# Fitting a minibinder to a bacterial GrpB family protein

A methionine on one helix of the target, a bacterial GrpB family protein, offers a nonpolar surface in a site rich in charged residues. The starting design, an 80-residue minibinder, lays its second helix across this methionine, sets its third alongside, and extends an acidic tail among the target's lysines and arginines.

Target sequence: MGLKVGTVKLEEYNPKWKDMYLEEEKNLKEMFGDVALAIEHIGSTSVEGLSAKPIIDIAIGVKNLSDFDKVAKKFMVDPYSVKEDSTEGEILVRKGNEDNRTHFIHVMEIEGKRYIESLLFRDYLRKNVWALKEYEDLKKDLAIKYADDRKKYTASKNEFINKILKLAYEEK

Starting design: QLSLWEAMKKAAERLKKKELKKAKSEAERRRILRRFKIVKLFFRVADPTDPESMKRFEKYFRSFMRSLAKGGDDDDDDFR

Predicted structure:
């Protein structure tokens, strides 16, 4: 289970994704210790019934991003690596090699927008079958169009994601 | 070995300054600063007297250099 760097291939929802999350959650609790205030299954593999890239996304809620420095050494040893060019507001830890990424571990401040929105988006799709189906259809179309361009695949989803987040915020 | 290690550290600092000089926006400056903060962490966790530590560091440093040449890497952290 995993995906080559830079590629897009969707798989139908696989119940084993939950097991893969739970197995890694156990490892991450040990590795992060008290630095992790929360560990959550996020992204499309966390939504039952949703086709997704077979890469498990995990959110680690921390008090401050600088707290990662306390455990960083553990993630600079195979099969983990730390992405040098992470998105603002997170530190990305990868599990797997360039030919077979299996997990993305997103270290984010627990009170930060990125962490909060990762849960809002997940929870909205879990509760709203119409949103799940609309997102799945969009992703299937984009995966064909951008099979070898993961960045364009991701960017093309932004309008839908922002729509869902707006709806999720209104329901809070 | 120590002289090579020190040369690599100096090269990384010069490269950081070069990238900051080319930056065209505050967003780009923040990206460069974030990136080199991680590079600094690689240097801090590495032990230049331990061959296994140096093997791991060399692997990550090569990956960093490839990423810099491309203007980023192919991994995408989209979860939204």
């Amino acid at each position: 289970m995993g995906l080559k760097v830079g590629t897009v291939k969707l798989e139908e929802y696989n119940p084993k994704w939950k097991d893969m999350y739970l197995e890694e959650e156990k490892n991450l609790k040990e590795m992060f210790g008290d630095v992790a205030l929360a560990i959550e299954h996020i992204g499309s593999t966390s939504v039952e019934g949703l086709s997704a890239k077979p890469i498990i996304d995990i959110a680690i809620g921390v008090k401050n991003l600088s707290d990662f420095d306390k455990v960083a050494k553990k993630f600079m040893v195979d099969p983990y690596s730390v992405k040098e060019d992470s998105t603002e507001g997170e530190i990305l830890v990868r599990k797997g090699n360039e030919d077979n990424r299996t997990h993305f571990i997103h270290v984010m401040e627990i009170e930060g927008k990125r962490y909060i929105e990762s849960l809002l988006f997940r929870d909205y799709l879990r509760k709203n079958v119409w949103a799940l189906k609309e997102y799945e259809d969009l992703k299937k179309d984009l995966a064909i169009k951008y099979a070898d361009d993961r960045k364009k695949y991701t960017a093309s989803k932004n309008e839908f994601i922002n729509k869902i987040l707006k709806l999720a915020y209104e329901e809070k | 070995q120590l002289s090579l290690w020190e040369a690599m550290k100096k090269a990384a600092e010069r490269l950081k300054k070069k990238e900051l000089k080319k930056a065209k926006s505050e967003a780009e400056r923040r990206r460069i600063l974030r990136r080199f903060k991680i590079v600094k962490l690689f240097f801090r966790v590495a032990d230049p007297t331990d061959p296994e530590s140096m093997k791991r560091f060399e692997k990550y440093f090569r990956s960093f250099m490839r990423s810099l040449a491309k203007g980023g890497d192919d991994d995408d952290d989209d979860f939204r």

All structures and binding outcomes here are computed, not measured. Each variant is built on the working design, the best so far, and its substitutions carry forward only if it does better. Target residues are always marked as such; all others are the binder's.

## 1. R35A, D73F, D74N

Do these substitutions strengthen or weaken the predicted complex?

Result: They weaken it. A35 gives up helix 2's packing against target D85. In the tail, F73 cannot keep the aspartate's salt bridges to target K83 and R94, and N74 leaves target V5. Neighbouring D75 also loses its salt bridges, so reduced charge pairing is a plausible cause.

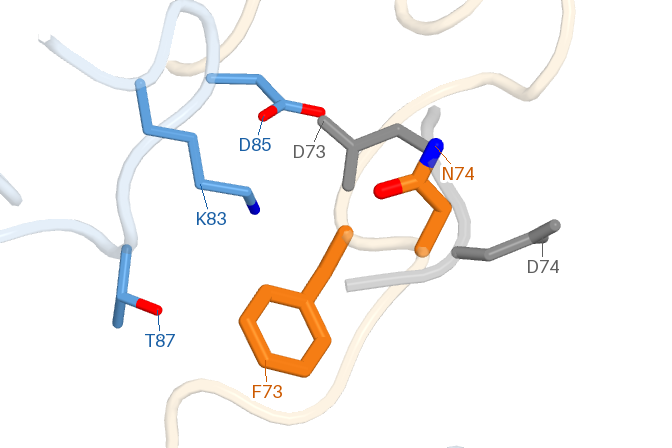
D73F and D74N near target K83, D85 and T87 (blue), with old side chains (gray) overlaid on the new pose and new ones in orange. Here and below, any dashes link polar atoms that lie close in one sampled model; the text follows the consensus of the predictions, so the two can differ.

## 2. L41I, D75S, R80N

Where does this variant land relative to the working design?

Result: Below it, by prediction. L41 rests against target F68, A72 and M76, whereas I41, branched nearer the backbone, meets target D69 instead. S75 drops salt bridges to target R94 and R101. New hydrogen bonds from N80's backbone to target Y135 and K157 apparently do not compensate.

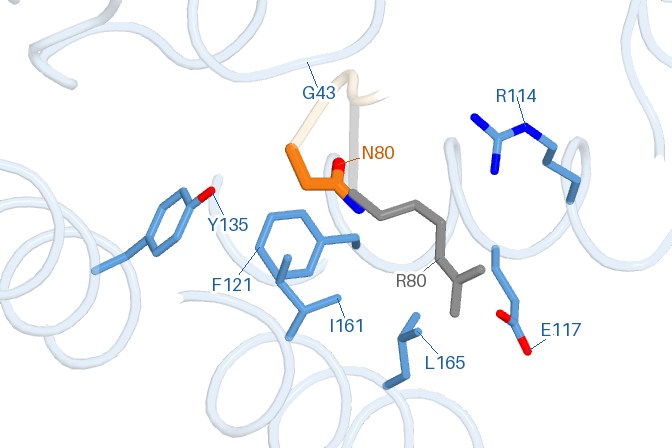
R80N among target F121, Y135, I161 and L165.

## 3. K59R, D73I, D74N

Do these substitutions make a better predicted binder?

Result: No, a worse one. R59 on helix 3 gains a salt bridge to target D78, but I73 makes no lasting contact and N74 only grazes the surface. Replacing D73 and D74 again accompanies a decline, suggesting that this stretch benefits from negative charge.

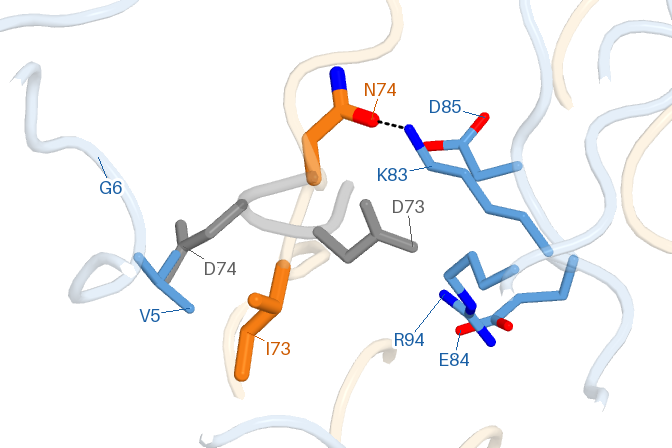
D73I and D74N near target V5, K83, D85 and R94.

## 4. V45I, D74S, F79T

Is the modelled complex stronger or weaker with these substitutions?

Result: Much weaker. I45 keeps its helix 2 contacts and adds target A72, while S74 disengages. F79 fills a pocket lined by target I42, D57, H106, R114 and S118. The small, polar T79 hydrogen-bonds to that serine but covers less of the pocket, which may be costly.

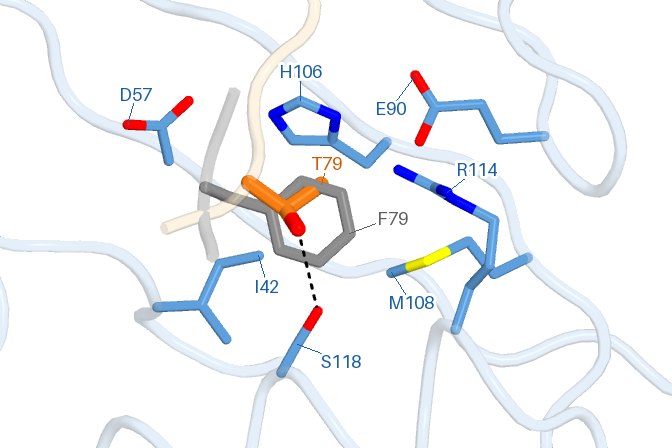
F79T among target I42, H106, R114 and S118.

## 5. K59L, D75L, D77E

Where is this variant predicted to fall against the working design?

Result: Far below it. L59 stays off the target, and L75 moves to target K151 and T154. E77 takes up salt bridges to target K83 and R94 but surrenders a hydrogen bond to target T87. Helix 2 also loses packing at I38, L41 and V45, so the damage may extend beyond the tail.

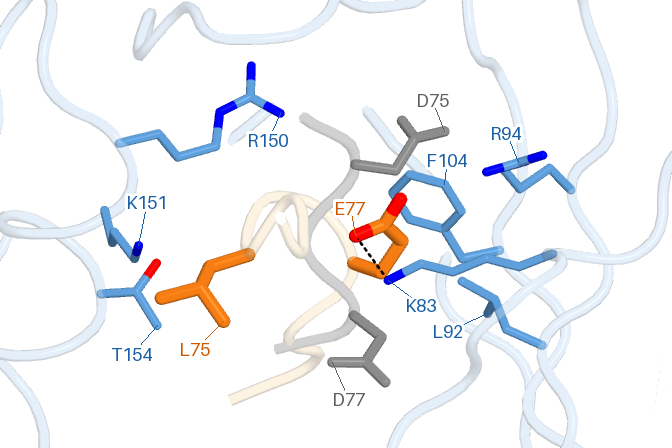
D77E and D75L with target K83, R94, F104, K151 and T154.

## 6. R31G, F42W, F64R

Is this variant expected to be a better binder?

Result: No, a worse one. W42 adds packing against target E84, and R64 on helix 3 pairs with that glutamate while approaching the like-charged target R94. G31 loses the salt bridge to target D85, and R30 loses its own to target E88. Glycine may also destabilize helix 2.

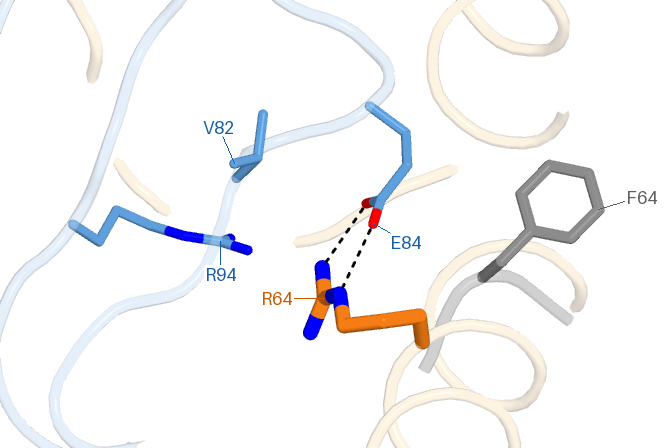
F64R beside target V82, E84 and R94.

## 7. D75E, D77E, D78L

Do these tail substitutions strengthen or weaken the computed complex?

Result: They weaken it. E75 preserves the salt bridges to target R94 and R101, but the pose shifts. L78 enters the pocket at target H106 and R114, leaving E77 to pair with target K157. A nonpolar residue at 78 may pull the tail out of register.

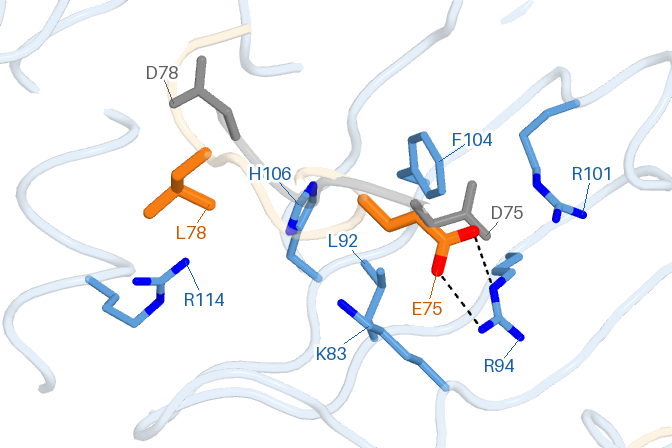
D75E and D78L with target R94, R101, H106 and R114.

## 8. R35P, R56K, D75S

Where does this variant stand relative to the working design?

Result: Far below it in the predictions. K56 still lies against target V77. S75 loses its salt bridges, though D76 steps in at target R94. P35 retains contact with target D85, but proline tends to distort helices, which could explain why nearby R31 loses its salt bridge.

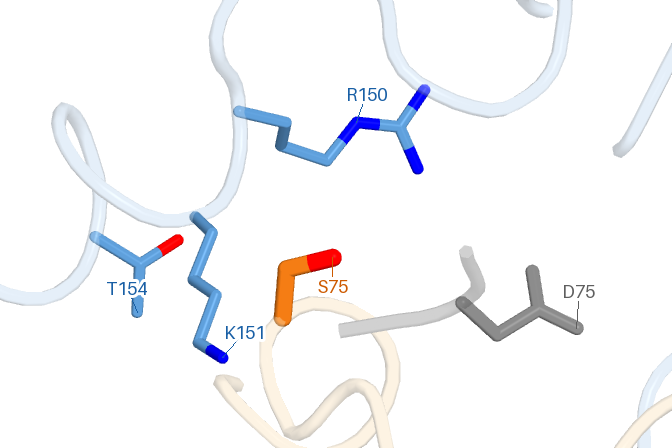
D75S near target R150, K151 and T154, with the old binder overlaid on the new pose.

## 9. I38Q, D75P, D77E

Do these substitutions improve predicted binding?

Result: No, they make it far worse. The binder cannot be placed reliably, so contacts cannot explain the result. Possibly polar Q38 suits target V82 less well than isoleucine does, or proline restricts the tail.

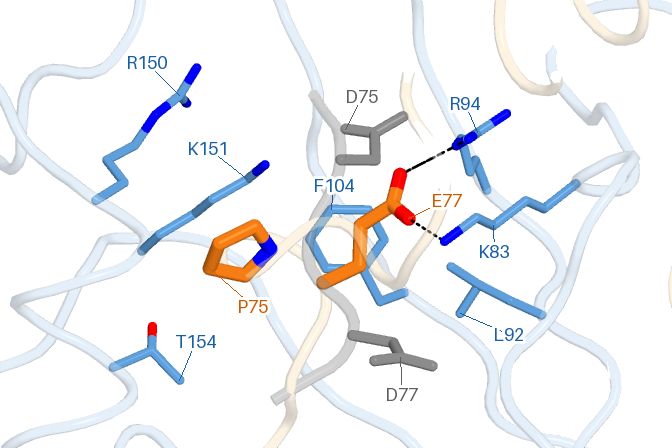
D77E and D75P with target K83, R94, F104 and R150.

## 10. I38M, D75L, D78I

Does this variant form a stronger or weaker modelled complex?

Result: A far weaker one. M38 only brushes target V82 and E84, where I38 packs, and L75 finds no stable partner. I78 abandons target K157 for target H106 and R114 as the pose shifts, echoing the leucine in variant 7.

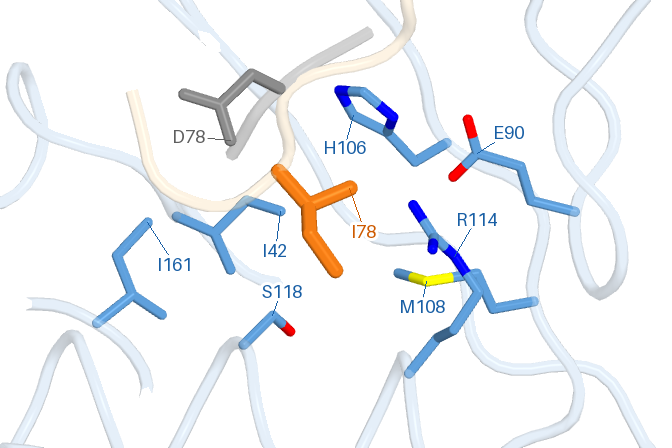
D78I among target I42, H106, M108 and R114.

## 11. F42Y, D75G, F79I

Where does this variant land against the working design?

Result: Above it, by prediction, and all three substitutions carry forward. Y42 stays on target M76 and adds packing and a hydrogen bond at target V82, presumably offering its hydroxyl to the backbone. I79 keeps most of the pocket contacts, suggesting that nonpolar bulk suffices without a ring. G75 sheds its salt bridges, but D74 now pairs with target K83 and D76 with target R94. Aspartate at 75 is therefore dispensable here, although no single substitution can take the credit.

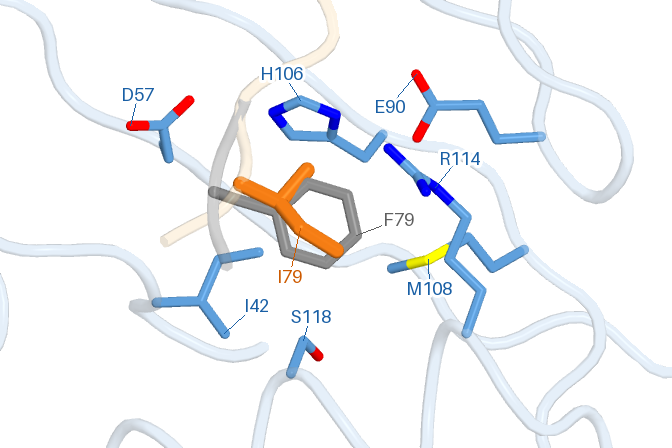
F79I among target I42, H106, R114 and S118.

## 12. K37Q, R56L, G71R

Do these substitutions make a better predicted binder?

Result: No, a much worse one. Q37 loses a glancing contact with target D69, R71 merely skims target K151, and L56 adds target M76 to its contact with target V77. These modest changes explain little, though elsewhere R31 loses its salt bridge and Y42 its packing against target V82.

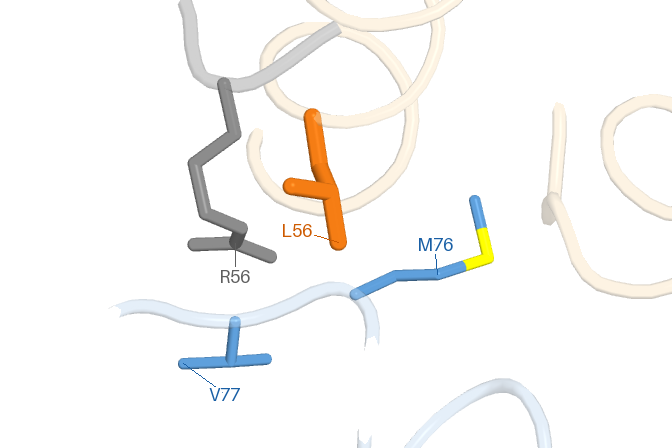
R56L beside target M76 and V77.

## 13. K37R, Y60F, D78E

Do these substitutions strengthen or weaken the predicted complex?

Result: They strengthen it and join the working design. R37 turns a marginal contact with target D69 into a salt bridge, and R35 gains one with target E84. F60 stays against that glutamate without tyrosine's hydrogen bond, while E78 keeps the pairing with target K157. Better charge matching along helix 2 may contribute.

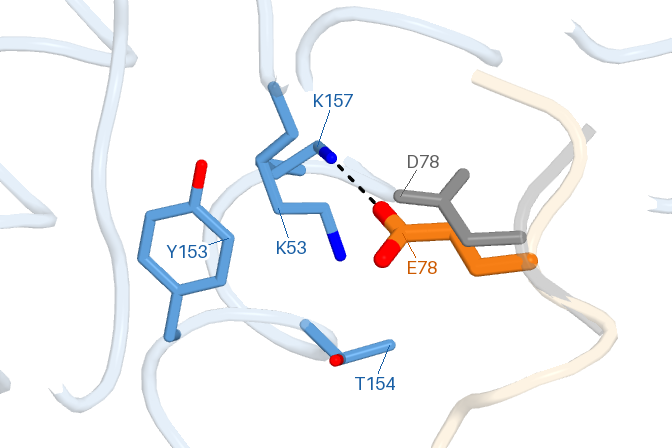
D78E near target K53, Y153, T154 and K157.

## 14. A11L, R56Q, R80F

Where is this variant expected to land relative to the working design?

Result: Above it, so it becomes the working design. Q56 keeps contact with target V77 and hydrogen-bonds to the side chain and backbone of target D78. F80 extends arginine's packing against target F121 and I161 to target E117 and L165, a largely nonpolar patch that should suit a ring. L11 on helix 1 makes no lasting contact, so any effect is probably indirect.

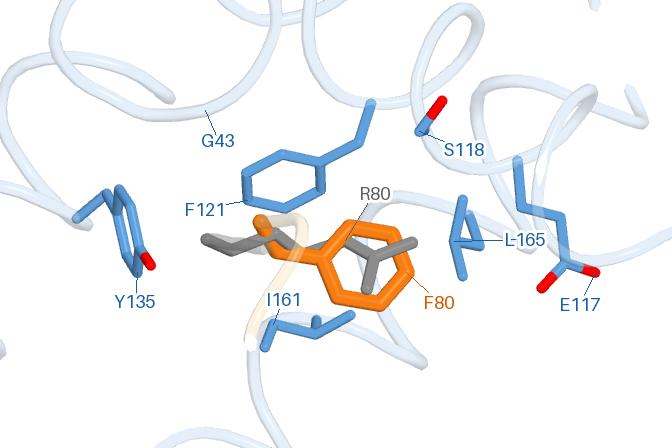
R80F among target E117, F121, Y135, I161 and L165.

## 15. R30Q, F64P, D76N

Is this variant a better binder, as modelled?

Result: No, a far worse one. Q30 forfeits the salt bridge to target E88, and N76, similar in shape to aspartate but neutral, forfeits those to target R94 and R150. P64 still meets target E84 but may disrupt helix 3. Any of these could contribute.

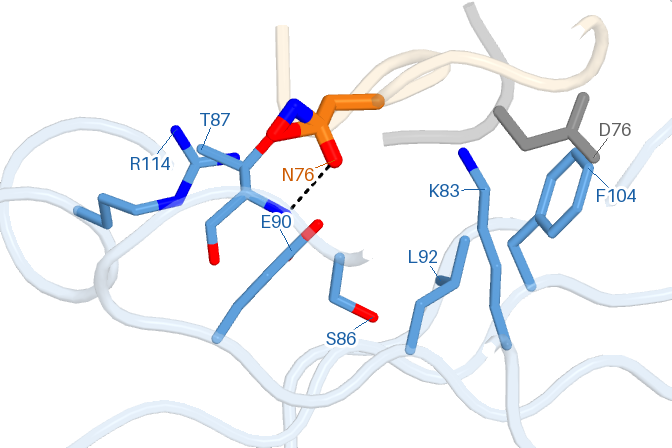
D76N near target K83, E90, F104 and R114.

## 16. R34N, I38W, L41V

Do these helix 2 substitutions strengthen or weaken the computed complex?

Result: They weaken it greatly. N34 no longer reaches target S86 or E88, and V41 retains only target M76. W38 spreads over target F68, M76, V82 and I91, but R35, V39 and Y42 all lose contacts, suggesting that its bulk displaces its neighbours.

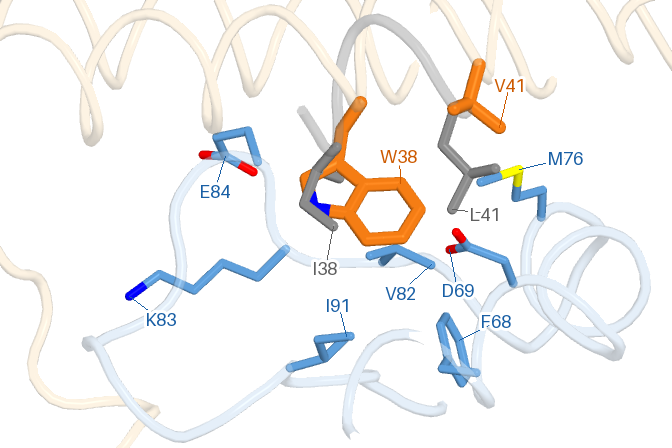
I38W and L41V with target F68, M76, V82 and I91.

## 17. R31E, R37M, D73N

Where does this variant fall relative to the working design?

Result: Below it, as computed. E31 reverses the charge that paired with target D85, and M37 removes the one that paired with target D69. N73 loosens the contact with target K151. Helix 2 appears to need positive charge facing these acidic residues.

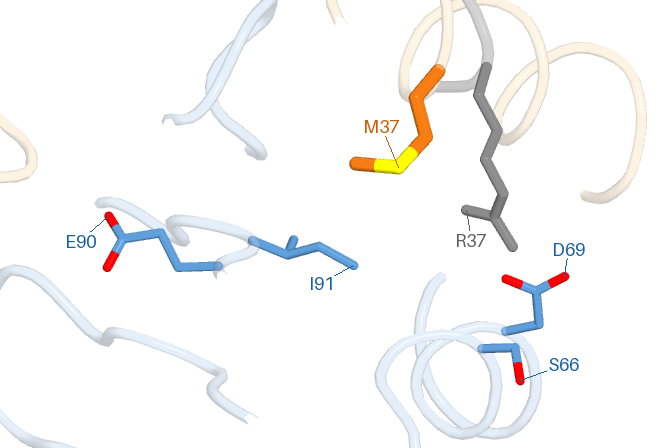
R37M near target S66, D69, E90 and I91.

## 18. R34K, D76S, F80K

Do these substitutions yield a better predicted binder?

Result: No, a worse one. K34 hydrogen-bonds to the target loop around S86, but S76 loses the salt bridges to target R94 and R150, and D74 loses its own. K80 leaves the nonpolar patch and lies near target K53, where repulsion is likely.

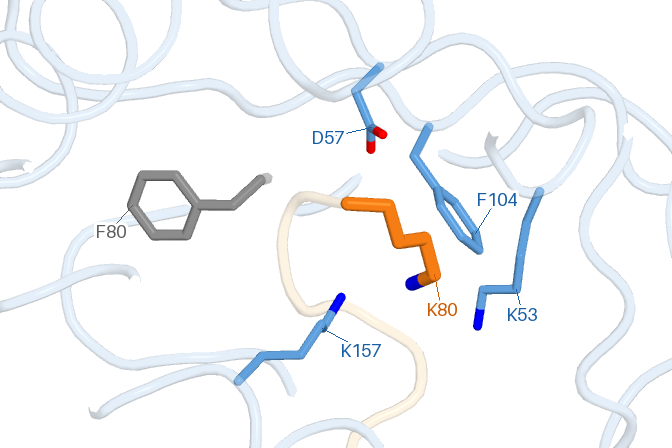
F80K near target K53, D57, F104 and K157, with the old binder overlaid on the new pose.

## What this target wants from a binder

The best design is variant 14, predicted to bind far better than the start, with a confidently modelled interface. It carries A11L, K37R, F42Y, R56Q, Y60F, D75G, D78E, F79I and R80F.

Final design: QLSLWEAMKKLAERLKKKELKKAKSEAERRRILRRFRIVKLYFRVADPTDPESMKQFEKFFRSFMRSLAKGGDDGDDEIF

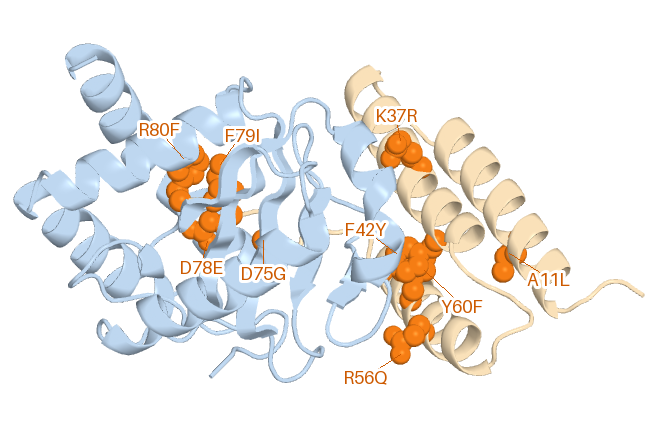
The final complex, with the target pale blue, the binder pale orange and side chains that differ from the start as orange spheres.

Because substitutions come in groups, preferences at single positions are inferences. On helix 2, the predictions favor medium-sized nonpolar residues at 38, 41 and 45, with tyrosine at 42, covering the surface around target M76 and V82. Arginines at 30, 31, 35, 37 and 44 surround this core and pair with target D69, E84, D85 and E88. On helix 3, they favor a hydrogen-bonding glutamine at 56 and phenylalanines at 60 and 64.

In the tail, the predictions favor acidic residues at 74, 76, 77 and 78 facing target K83, R94, R150 and K157, with room for a flexible glycine at 75. The tail ends best in nonpolar side chains, I79 beside target I42 and H106, and F80 against target F121 and I161.

The predictions disfavor proline or glycine in the contacting helices, removal of helix 2's positive charges, tryptophan at 38, neutral residues at 76, nonpolar ones at 73 or 78, and polar side chains at 79 or 80.